Target, a DUF3598 family protein from Acidobacteriota (possibly a single domain of it): MIYFQNCYKIITNSEVKVMSDAIKAKLEEFPVFARHMGVWEGTYTRMDARTGEILDRHRSRLTCKILEDGSYWQQNEYFWDDGKTEVKVFPGEFKDGALRFDNERLKGDAFEVDQNTIVLTWVNKHEPNVRYAEIITLESDTHRSRVWQHFESGEFAKITVIDERRVS

Starting binder, a 117-residue nanobody (VHH): QVQLQESGGGLVQAGGSLRLSCAASGSISRIDLMGWYRQAPGKQRELVAVIYEKYIEYADSVKGRFTISRDNAKNTVYLQMDSLRPEDTAVYYCNADIYGYDDSYYWGQGTQVTVSS

Backbone model:
């Protein structure tokens, strides 16, 4: 049977219309965050900040997207070699030139600081006396690194190094 | 501690519906996130749906057919599964992330859903 030669897909306004005007506006306003949207897989390595001892290592799958209302959604799936798994979510809001988190669990702010770099600080409200500083760097559109500094009672206690590749 | 108990699984013909329930019990101060995962034979466990505060997300394969909802008074999450397909056949697992002194992430034991063609 002859396949239709003119069935090529022209990306039309109706196909792009799955993406709301709010999503488009946020992608244009936040071009560095826009390059982070999609799915990333990688490895987290947590180390003692003073000795370099590896305290934990796990694999990850992160889904980062802007929802139809313009808000931010991030889902982190974690996998350990012994079969343990976890899911964490990070809903946020683009407001006043930053991505902001302020919910039952998280408070934090993330800023685009150059064309490849995001810096953020955050706390988990259920971890008293702990705060985090994080740098996220795009090495390319398909490869990024992230580094967390963990501060416990004001002291730099742990570092988490994260290496991720885009899978979609 | 905390236990999650799924119910509502079973055998259903393609095109049919099932409603899964997962009740959390035990020493519960607050439930942050609840979700549903599934694992088909020989496949990795995959996310189906999560609910976190006012936010809901679904796997692309179930959008428009499955609906997650939550009753906070009962510490129960539901998964309404409509327009079921044979590829939805799997063990469905409930999970919860619950605030506590030792931080806790809990899984239920699973409930079998079988969709016959």
């Amino acid at each position: 049977m002859i396949y239709f030669q003119n069935c090529y897909k022209i990306i039309t306004n109706s196909e792009v219309k799955v993406m709301s005007d709010a999503i488009k506006a946020k992608l244009e306003e936040f071009p560095v965050f826009a390059r982070h949207m999609g799915v990333w897989e990688g490895t987290y390595t947590r180390m003692d900040a003073r000795t370099g001892e590896i305290l934990d290592r796990h694999r990850s799958r992160l889904t980062c997207k802007i929802l139809e209302d313009g808000s931010y959604w991030q889902q982190n799936e974690y996998f350990w070699d012994d079969g343990k798994t976890e899911v964490k979510v990070f809903p946020g809001e683009f407001k006043d030139g930053a991505l902001r988190f302020d919910n039952e669990r998280l408070k934090g702010d993330a800023f685009e600081v150059d064309q490849n770099t995001i810096v953020l600080t955050w706390v988990n409200k259920h971890e008293p006396n702990v705060r985090y500083a994080e740098i996220i760097t795009l090495e390319s559109d398909t490869h990024r690194s992230r580094v967390w500094q963990h501060f416990e009672s004001g002291e730099f206690a742990k570092i988490t190094v994260i290496d991720e590749r885009r899978v979609s | 501690q905390v236990q999650l108990q799924e119910s509502g699984g079973g055998l259903v013909q393609a095109g049919g519906s099932l409603r899964l329930s997962c009740a959390a019990s035990g020493s519960i101060s607050r439930i942050d996130l609840m979700g549903w995962y599934r694992q088909a034979p020989g496949k990795q466990r995959e996310l189906v749906a999560v609910i976190y505060e006012k936010y809901i997300e679904y796997a692309d394969s179930v959008k428009g057919r499955f609906t997650i909802s939550r009753d906070n008074a009962k510490n129960t999450v539901y998964l309404q599964m409509d327009s079921l397909r044979p590829e939805d056949t799997a063990v469905y697992y409930c999970n919860a992330d619950i605030y506590g002194y030792d931080d806790s992430y809990y899984w239920g034991q699973g409930t079998q859903v079988t969709v016959s063609s």

The site lies mostly on target strands, where Trp73, Val87, Val89 and Pro91 offer nonpolar surface among charged residues such as Lys65, Glu86 and Lys88. Loops contribute Asn103, Glu104, Arg105 and His126. The nanobody meets this surface with all three CDRs and part of its framework. Residues are numbered sequentially along each chain, not by an antibody scheme.

All structures and binding effects described here are computed predictions, not measurements. Each variant is made from the current lead, initially the starting binder, and compared with it.

## Variant 1: position 52

The mutation p.Tyr52Asp ranks far worse. In CDR2, Tyr52 rests against target Val89 and Pro91 and hydrogen-bonds to target Asn103. With aspartate, the binder cannot be placed reliably, plausibly because a charge is costly to bury against these nonpolar residues.

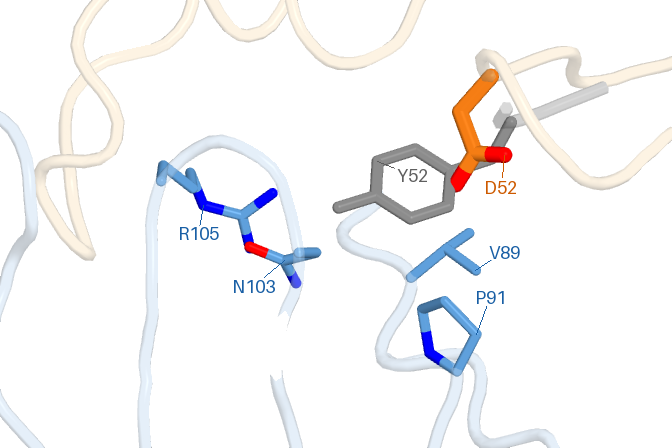
The p.Tyr52Asp mutation near target Val89, Pro91 and Asn103, with the old side chain in gray, the new one in orange and target residues in blue. Only one of the repeated predictions is pictured each time, with dashes for its possible hydrogen bonds; the text follows the consensus of the predictions, so the two can differ.

## Variant 2: positions 32 and 55

The pair p.Asp32Gln + p.Tyr55Ile is disfavored by the calculation. It removes the charge with which CDR1 Asp32 pairs with target Arg105, and the CDR2 ring that lies against target Trp73 and Pro91. The resulting binding mode is uncertain, and either mutation could be responsible.

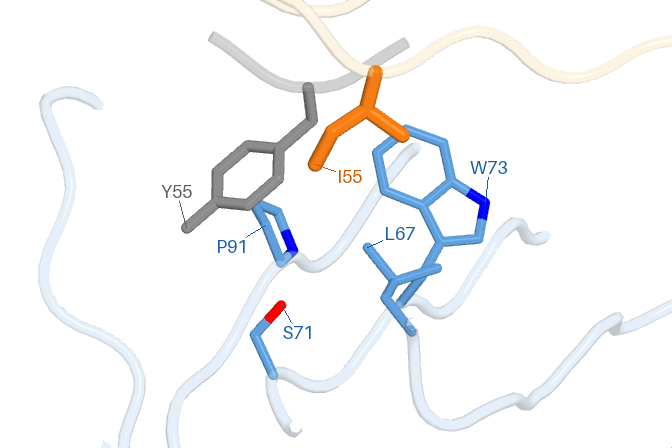
The p.Tyr55Ile mutation beside target Leu67, Ser71, Trp73 and Pro91.

## Variant 3: position 105

With p.Tyr105Trp, the binder ranks worse. Its CDR3 Tyr105 contacts target Glu86 and Val87 and hydrogen-bonds to the Val87 backbone. No dependable model of the complex emerges with tryptophan, whose larger ring may fit poorly against this strand.

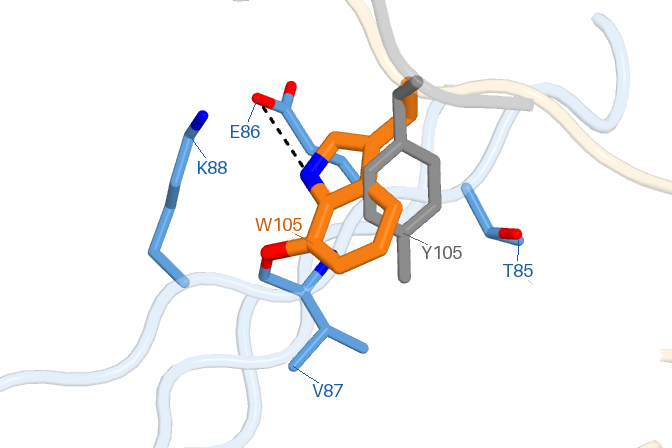
The p.Tyr105Trp mutation beside target Glu86, Val87 and Lys88.

## Variant 4: positions 57 and 101

The combination p.Glu57Asn + p.Tyr101Pro ranks better and becomes the current lead. In CDR2, Glu57 forms a salt bridge with target Lys65. Asn57 replaces this with hydrogen bonds to target Lys65 and Gln75, while staying against target Trp73. Binder Tyr52 and Asp97 also settle against target Asn103 and Lys88, respectively.

Neither residue at CDR3 position 101 makes a lasting target contact, but proline could stiffen the loop, so the credit cannot be divided.

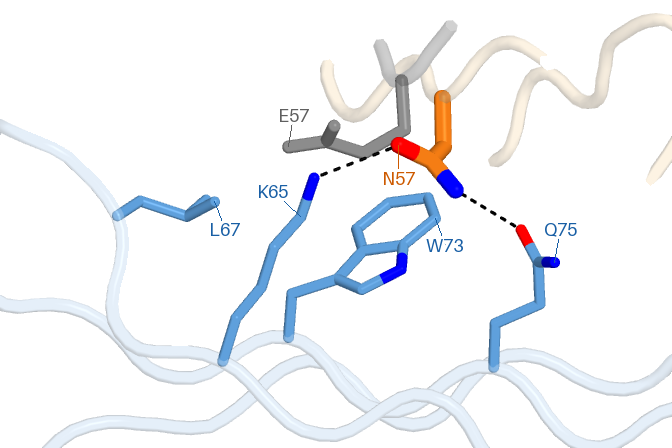
The p.Glu57Asn mutation among target Lys65, Trp73 and Gln75.

## Variant 5: positions 52 and 97

Together, p.Tyr52His + p.Asp97Asn are strongly disfavored, and the binder's placement becomes unreliable. Histidine puts a more polar ring by target Val89 and Pro91, while asparagine removes the charge behind CDR3's salt bridge to target Lys88. Both are plausible costs.

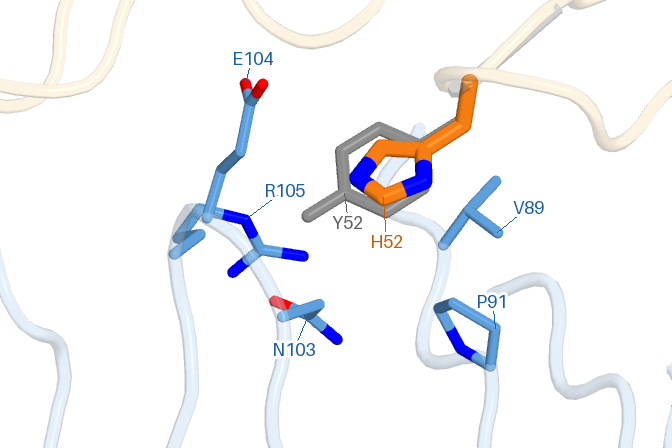
The p.Tyr52His mutation near target Val89, Pro91 and Asn103, with the variant laid onto the earlier design's pose.

## Variant 6: position 52

On its own, p.Tyr52Asn ranks far worse, leaving no trustworthy binding mode. Asparagine is neutral, so charge cannot be the whole problem at this position. Target Val89 and Pro91 seem to be poor neighbors for a short polar side chain.

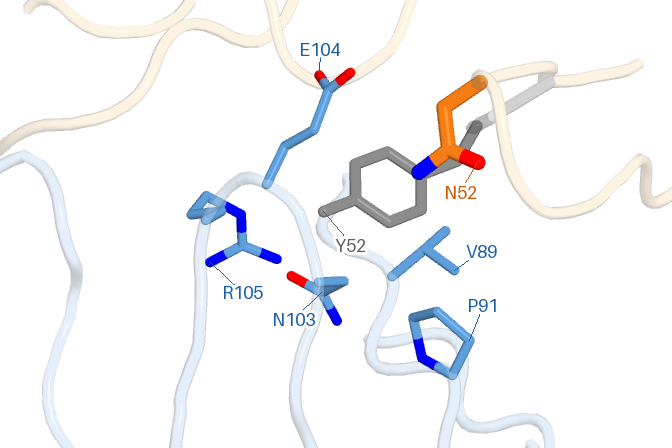
The p.Tyr52Asn mutation near target Val89, Pro91 and Asn103, with the variant laid onto the earlier design's pose.

## Variant 7: position 57

The mutation p.Asn57Ser leaves the ranking about the same, so the current lead keeps Asn57. Serine still touches target Trp73 but gives up the hydrogen bonds to target Lys65 and Gln75. Elsewhere, binder Arg30 gains packing against target Glu104, and binder Asp97 loses packing against target Lys88. The hydrogen bonds from position 57 appear dispensable.

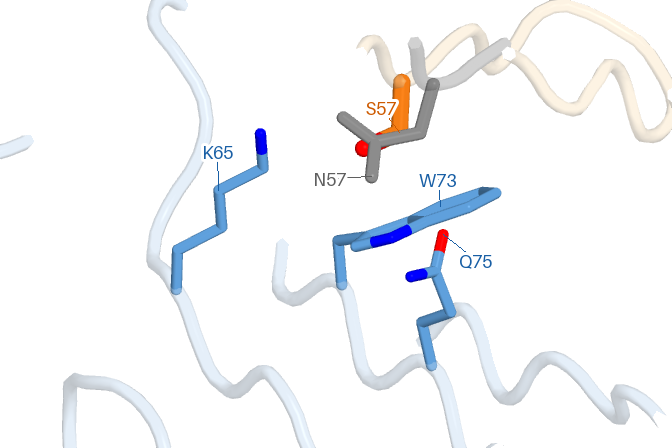
The p.Asn57Ser mutation beside target Lys65, Trp73 and Gln75.

## Variant 8: positions 50 and 97

The variant p.Val50Thr + p.Asp97Glu is disfavored. In CDR2, Thr50 keeps valine's contact with target Trp73 but brings a hydroxyl to that ring. The longer Glu97 retains the salt bridge to target Lys88 without packing against it. Binder Tyr105 loses its backbone hydrogen bond to target Val87, while binder Asp103 gains a hydrogen bond to target His126. These mixed changes single out neither mutation.

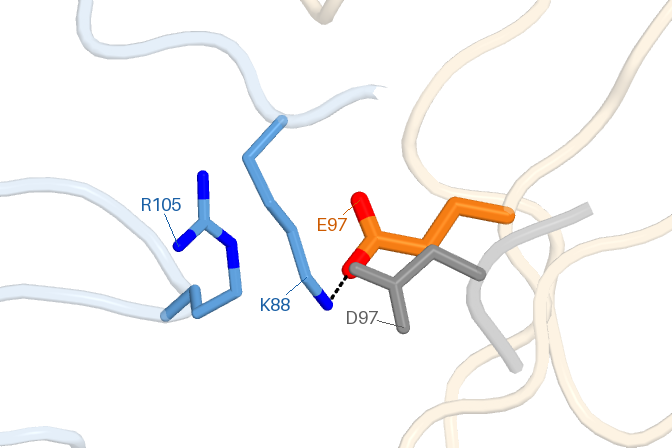
The p.Asp97Glu mutation beside target Lys88 and Arg105.

## Variant 9: positions 50 and 52

Combining p.Val50Thr + p.Tyr52Ile gives a variant that ranks worse. Thr50 again touches target Trp73. Ile52 keeps tyrosine's contact with target Pro91 but loses target Val89 and Asn103. Since p.Val50Thr occurs in both this and the previous variant, it is a suspect, and isoleucine's own effect remains unknown.

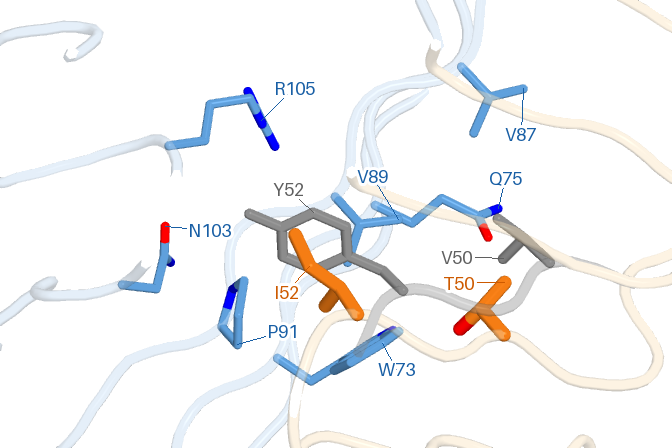
The p.Val50Thr + p.Tyr52Ile mutations near target Trp73, Val89, Pro91 and Asn103.

## Variant 10: position 57

For p.Asn57Phe, the calculation shows no clear preference, and the current lead stands. The ring lies against target Lys65 and Trp73, forgoing asparagine's hydrogen bonds. Packing on the long lysine side chain may make up for the lost polar contacts.

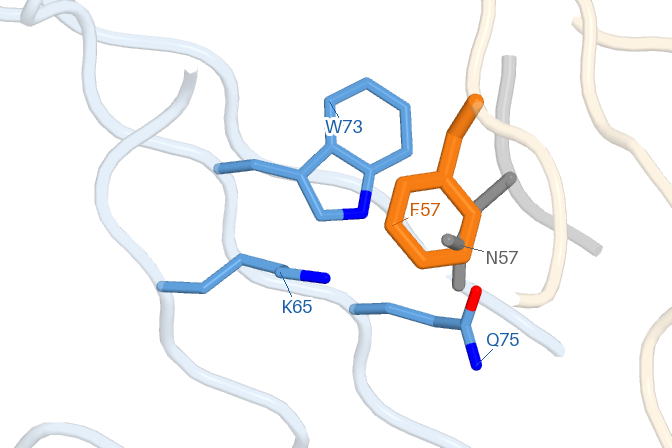
The p.Asn57Phe mutation beside target Lys65, Trp73 and Gln75.

## Variant 11: position 33

The mutation p.Leu33Gly ranks about level with the current lead and is not carried forward. Removing this CDR1 side chain ends its contact with target Val89, and binder Tyr52 loses its hydrogen bond to target Asn103. In possible compensation, framework Tyr37 hydrogen-bonds to target Gln75, and binder Tyr55 reaches target Ser71 and Glu93.

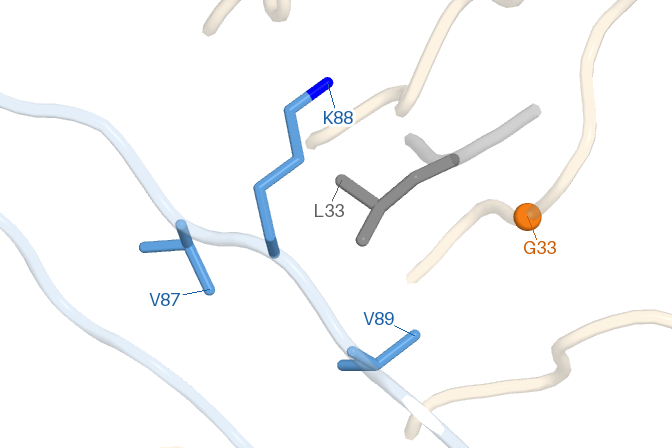
The p.Leu33Gly mutation near target Val87, Lys88 and Val89.

## Variant 12: position 57

The calculation disfavors p.Asn57Tyr. Tyrosine keeps a hydrogen bond to target Lys65 and lies against target Leu67 and Trp73, but the bond to target Gln75 goes, and binder Tyr55 leaves Trp73. Because phenylalanine is tolerated, ring size is an unlikely cause. The added hydroxyl may position the ring so that it displaces Tyr55.

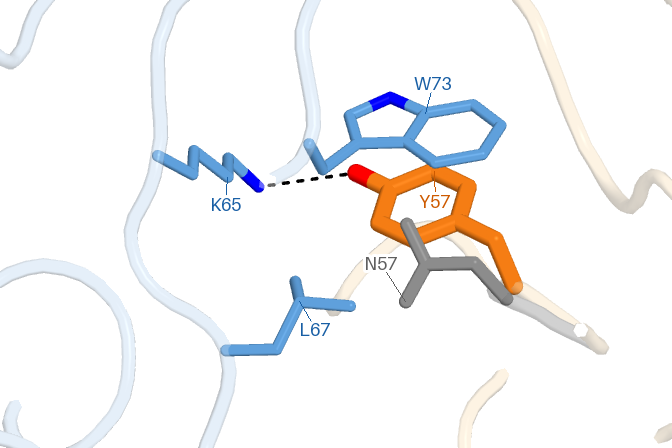
The p.Asn57Tyr mutation beside target Lys65, Leu67 and Trp73, with the old binder laid onto the new pose.

## Variant 13: position 57

With p.Asn57Asp, the binder ranks far worse and has no well-defined placement. Aspartate might be expected to pair with target Lys65, as the original glutamate does. Its shorter side chain may instead hold the charge too near target Trp73, though the contacts cannot confirm this.

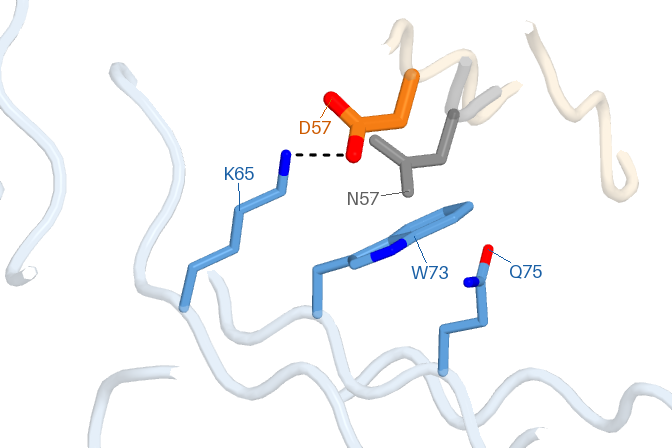
The p.Asn57Asp mutation beside target Lys65, Trp73 and Gln75.

## Variant 14: position 52

The mutation p.Tyr52Val is favored by the calculation and joins the current lead. Valine keeps contact with target Val89, giving up tyrosine's hold on target Pro91 and Asn103. Binder Tyr55 now touches target Ser71 and hydrogen-bonds to target Glu93, although binder Tyr105 loses its hydrogen bond to target Val87.

Unlike aspartate and asparagine, valine is both compact and nonpolar. It may suit this patch while letting CDR2 settle differently.

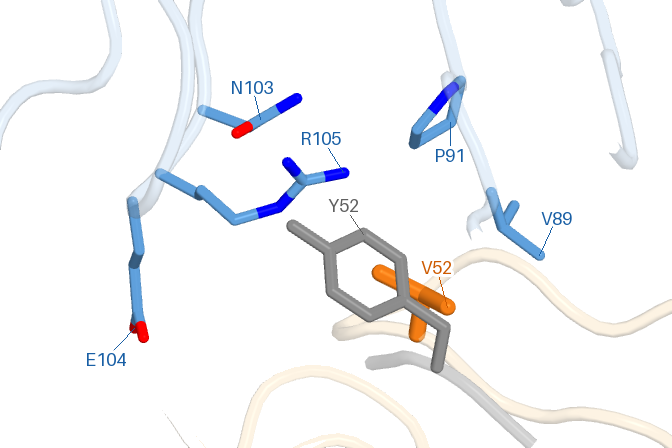
The p.Tyr52Val mutation near target Val89, Pro91 and Asn103.

## Variant 15: positions 57 and 105

The pair p.Asn57Lys + p.Tyr105Ala ranks far worse, with no reliable model of the complex. Lysine puts a positive charge where Asn57 hydrogen-bonds to target Lys65, and alanine removes the ring covering target Glu86 and Val87. Repulsion, lost packing or both could account for the drop.

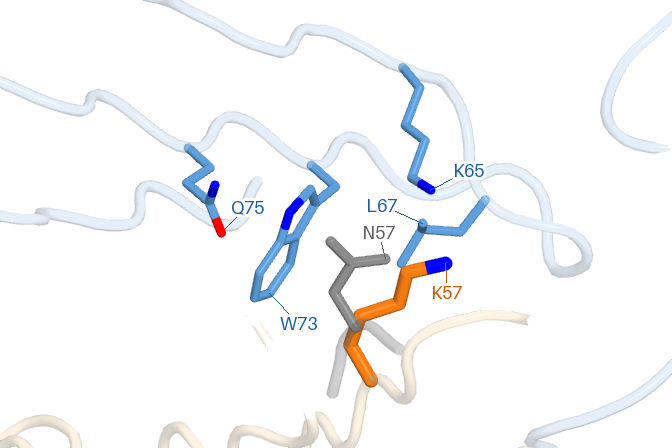
The p.Asn57Lys mutation near target Lys65, Leu67, Trp73 and Gln75.

## Variant 16: position 32

The variant p.Asp32Asn ranks better and becomes the current lead. Asp32 forms a salt bridge with target Arg105, whereas Asn32 has no persistent target contact. Binder Leu33 also leaves target Val89. Meanwhile, binder Tyr37 packs against and hydrogen-bonds to target Gln75, and binder Tyr55 adds packing against target Glu93.

Releasing the salt bridge may let the binder sit better elsewhere. The result also suggests that losing this charge is not, by itself, what hurts variant 2.

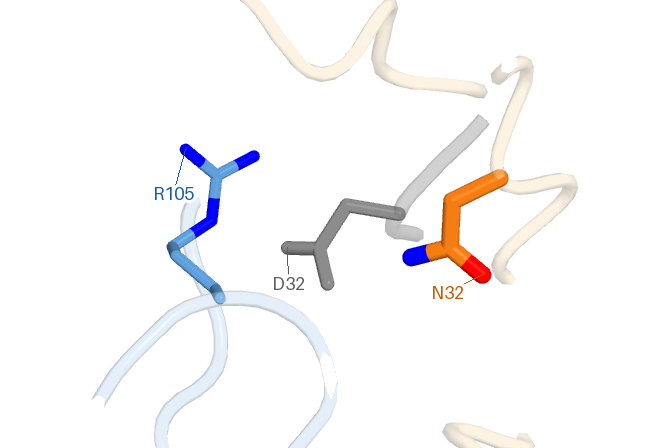
The p.Asp32Asn mutation beside target Arg105.

## Variant 17: positions 53 and 99

The combination p.Glu53His + p.Tyr99Glu is strongly disfavored, and its binding mode is unresolved. In CDR2, Glu53 touches target Asn103 and Glu104 and hydrogen-bonds to the Glu104 backbone, despite their like charges. In CDR3, Tyr99 lies against target Glu104, Arg105 and His126. The mutations remove an acid near Glu104 but introduce another while sacrificing a ring, and their effects cannot be separated.

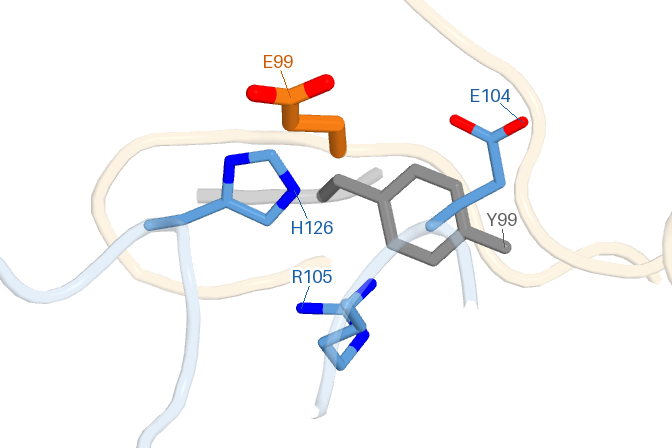
The p.Tyr99Glu mutation beside target Glu104, Arg105 and His126.

## Variant 18: positions 95 and 99

The variant p.Asn95Ile + p.Tyr99Trp ranks worse. CDR3 position 95 only grazes target Val87 with either side chain. Trp99 keeps target His126 but loses tyrosine's contacts with target Glu104 and Arg105. The binder shifts: its Leu33 meets target Val87 and Val89, its Tyr37 trades target Gln75 for Glu77, and its Arg30 loses a hydrogen bond to target His126. The bulkier ring may drive this, though it is not tested alone.

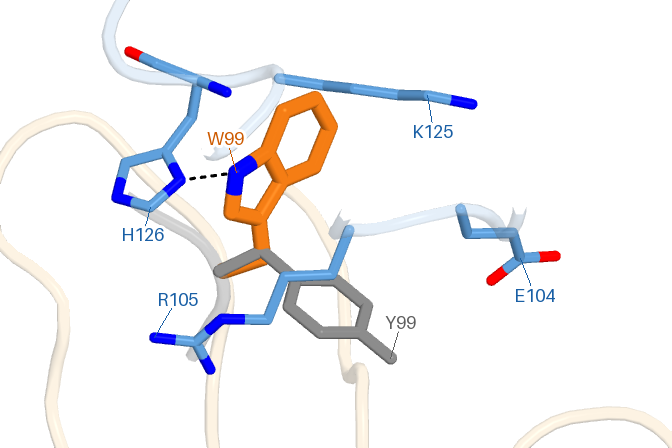
The p.Tyr99Trp mutation beside target Glu104, Arg105 and His126.

## The resulting design

The best design is variant 16, carrying p.Asp32Asn + p.Tyr52Val + p.Glu57Asn + p.Tyr101Pro. It ranks far better than the starting binder, and its interface is predicted with confidence.

Final sequence: QVQLQESGGGLVQAGGSLRLSCAASGSISRINLMGWYRQAPGKQRELVAVIVEKYINYADSVKGRFTISRDNAKNTVYLQMDSLRPEDTAVYYCNADIYGPDDSYYWGQGTQVTVSS

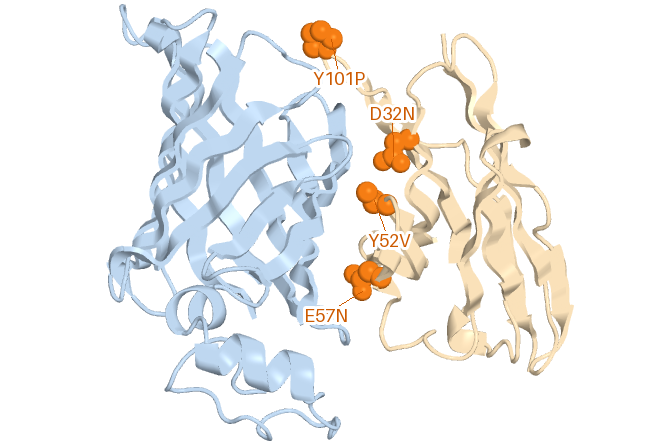
The whole final complex, with the target in pale blue, the binder in pale orange and the side chains that differ from the start as orange spheres.

## What this target wants

The predictions favor nonpolar CDR2 side chains over the target's strands. Binder Val50 and Tyr55 cover target Trp73, with Tyr55 also reaching target Pro91 and Glu93. Position 52 does best with a compact valine, which touches both target Val89 and Pro91 in the final model. Binder position 57, beside target Lys65 and Trp73, accepts asparagine, serine or phenylalanine about equally.

In CDR3, the predictions favor keeping Tyr99 against target Glu104, Arg105 and His126, and Tyr105 against target Glu86 and Val87. Binder Asp97 and Asp103 pair with target Lys88 and Arg105 in the final model, while binder position 32 does better as neutral asparagine. Framework Tyr37 and Trp107 add contacts with target Gln75 and Val87, respectively.

The clearest things to avoid are aspartate or asparagine at binder position 52, aspartate or tyrosine at 57, and tryptophan at 105. Changes at binder positions 50, 53, 55, 95, 97 and 99 are disfavored only in combinations, so the case for preserving them is less certain. Overall, the predictions favor well-fitted nonpolar contact over keeping every salt bridge or adding bulk.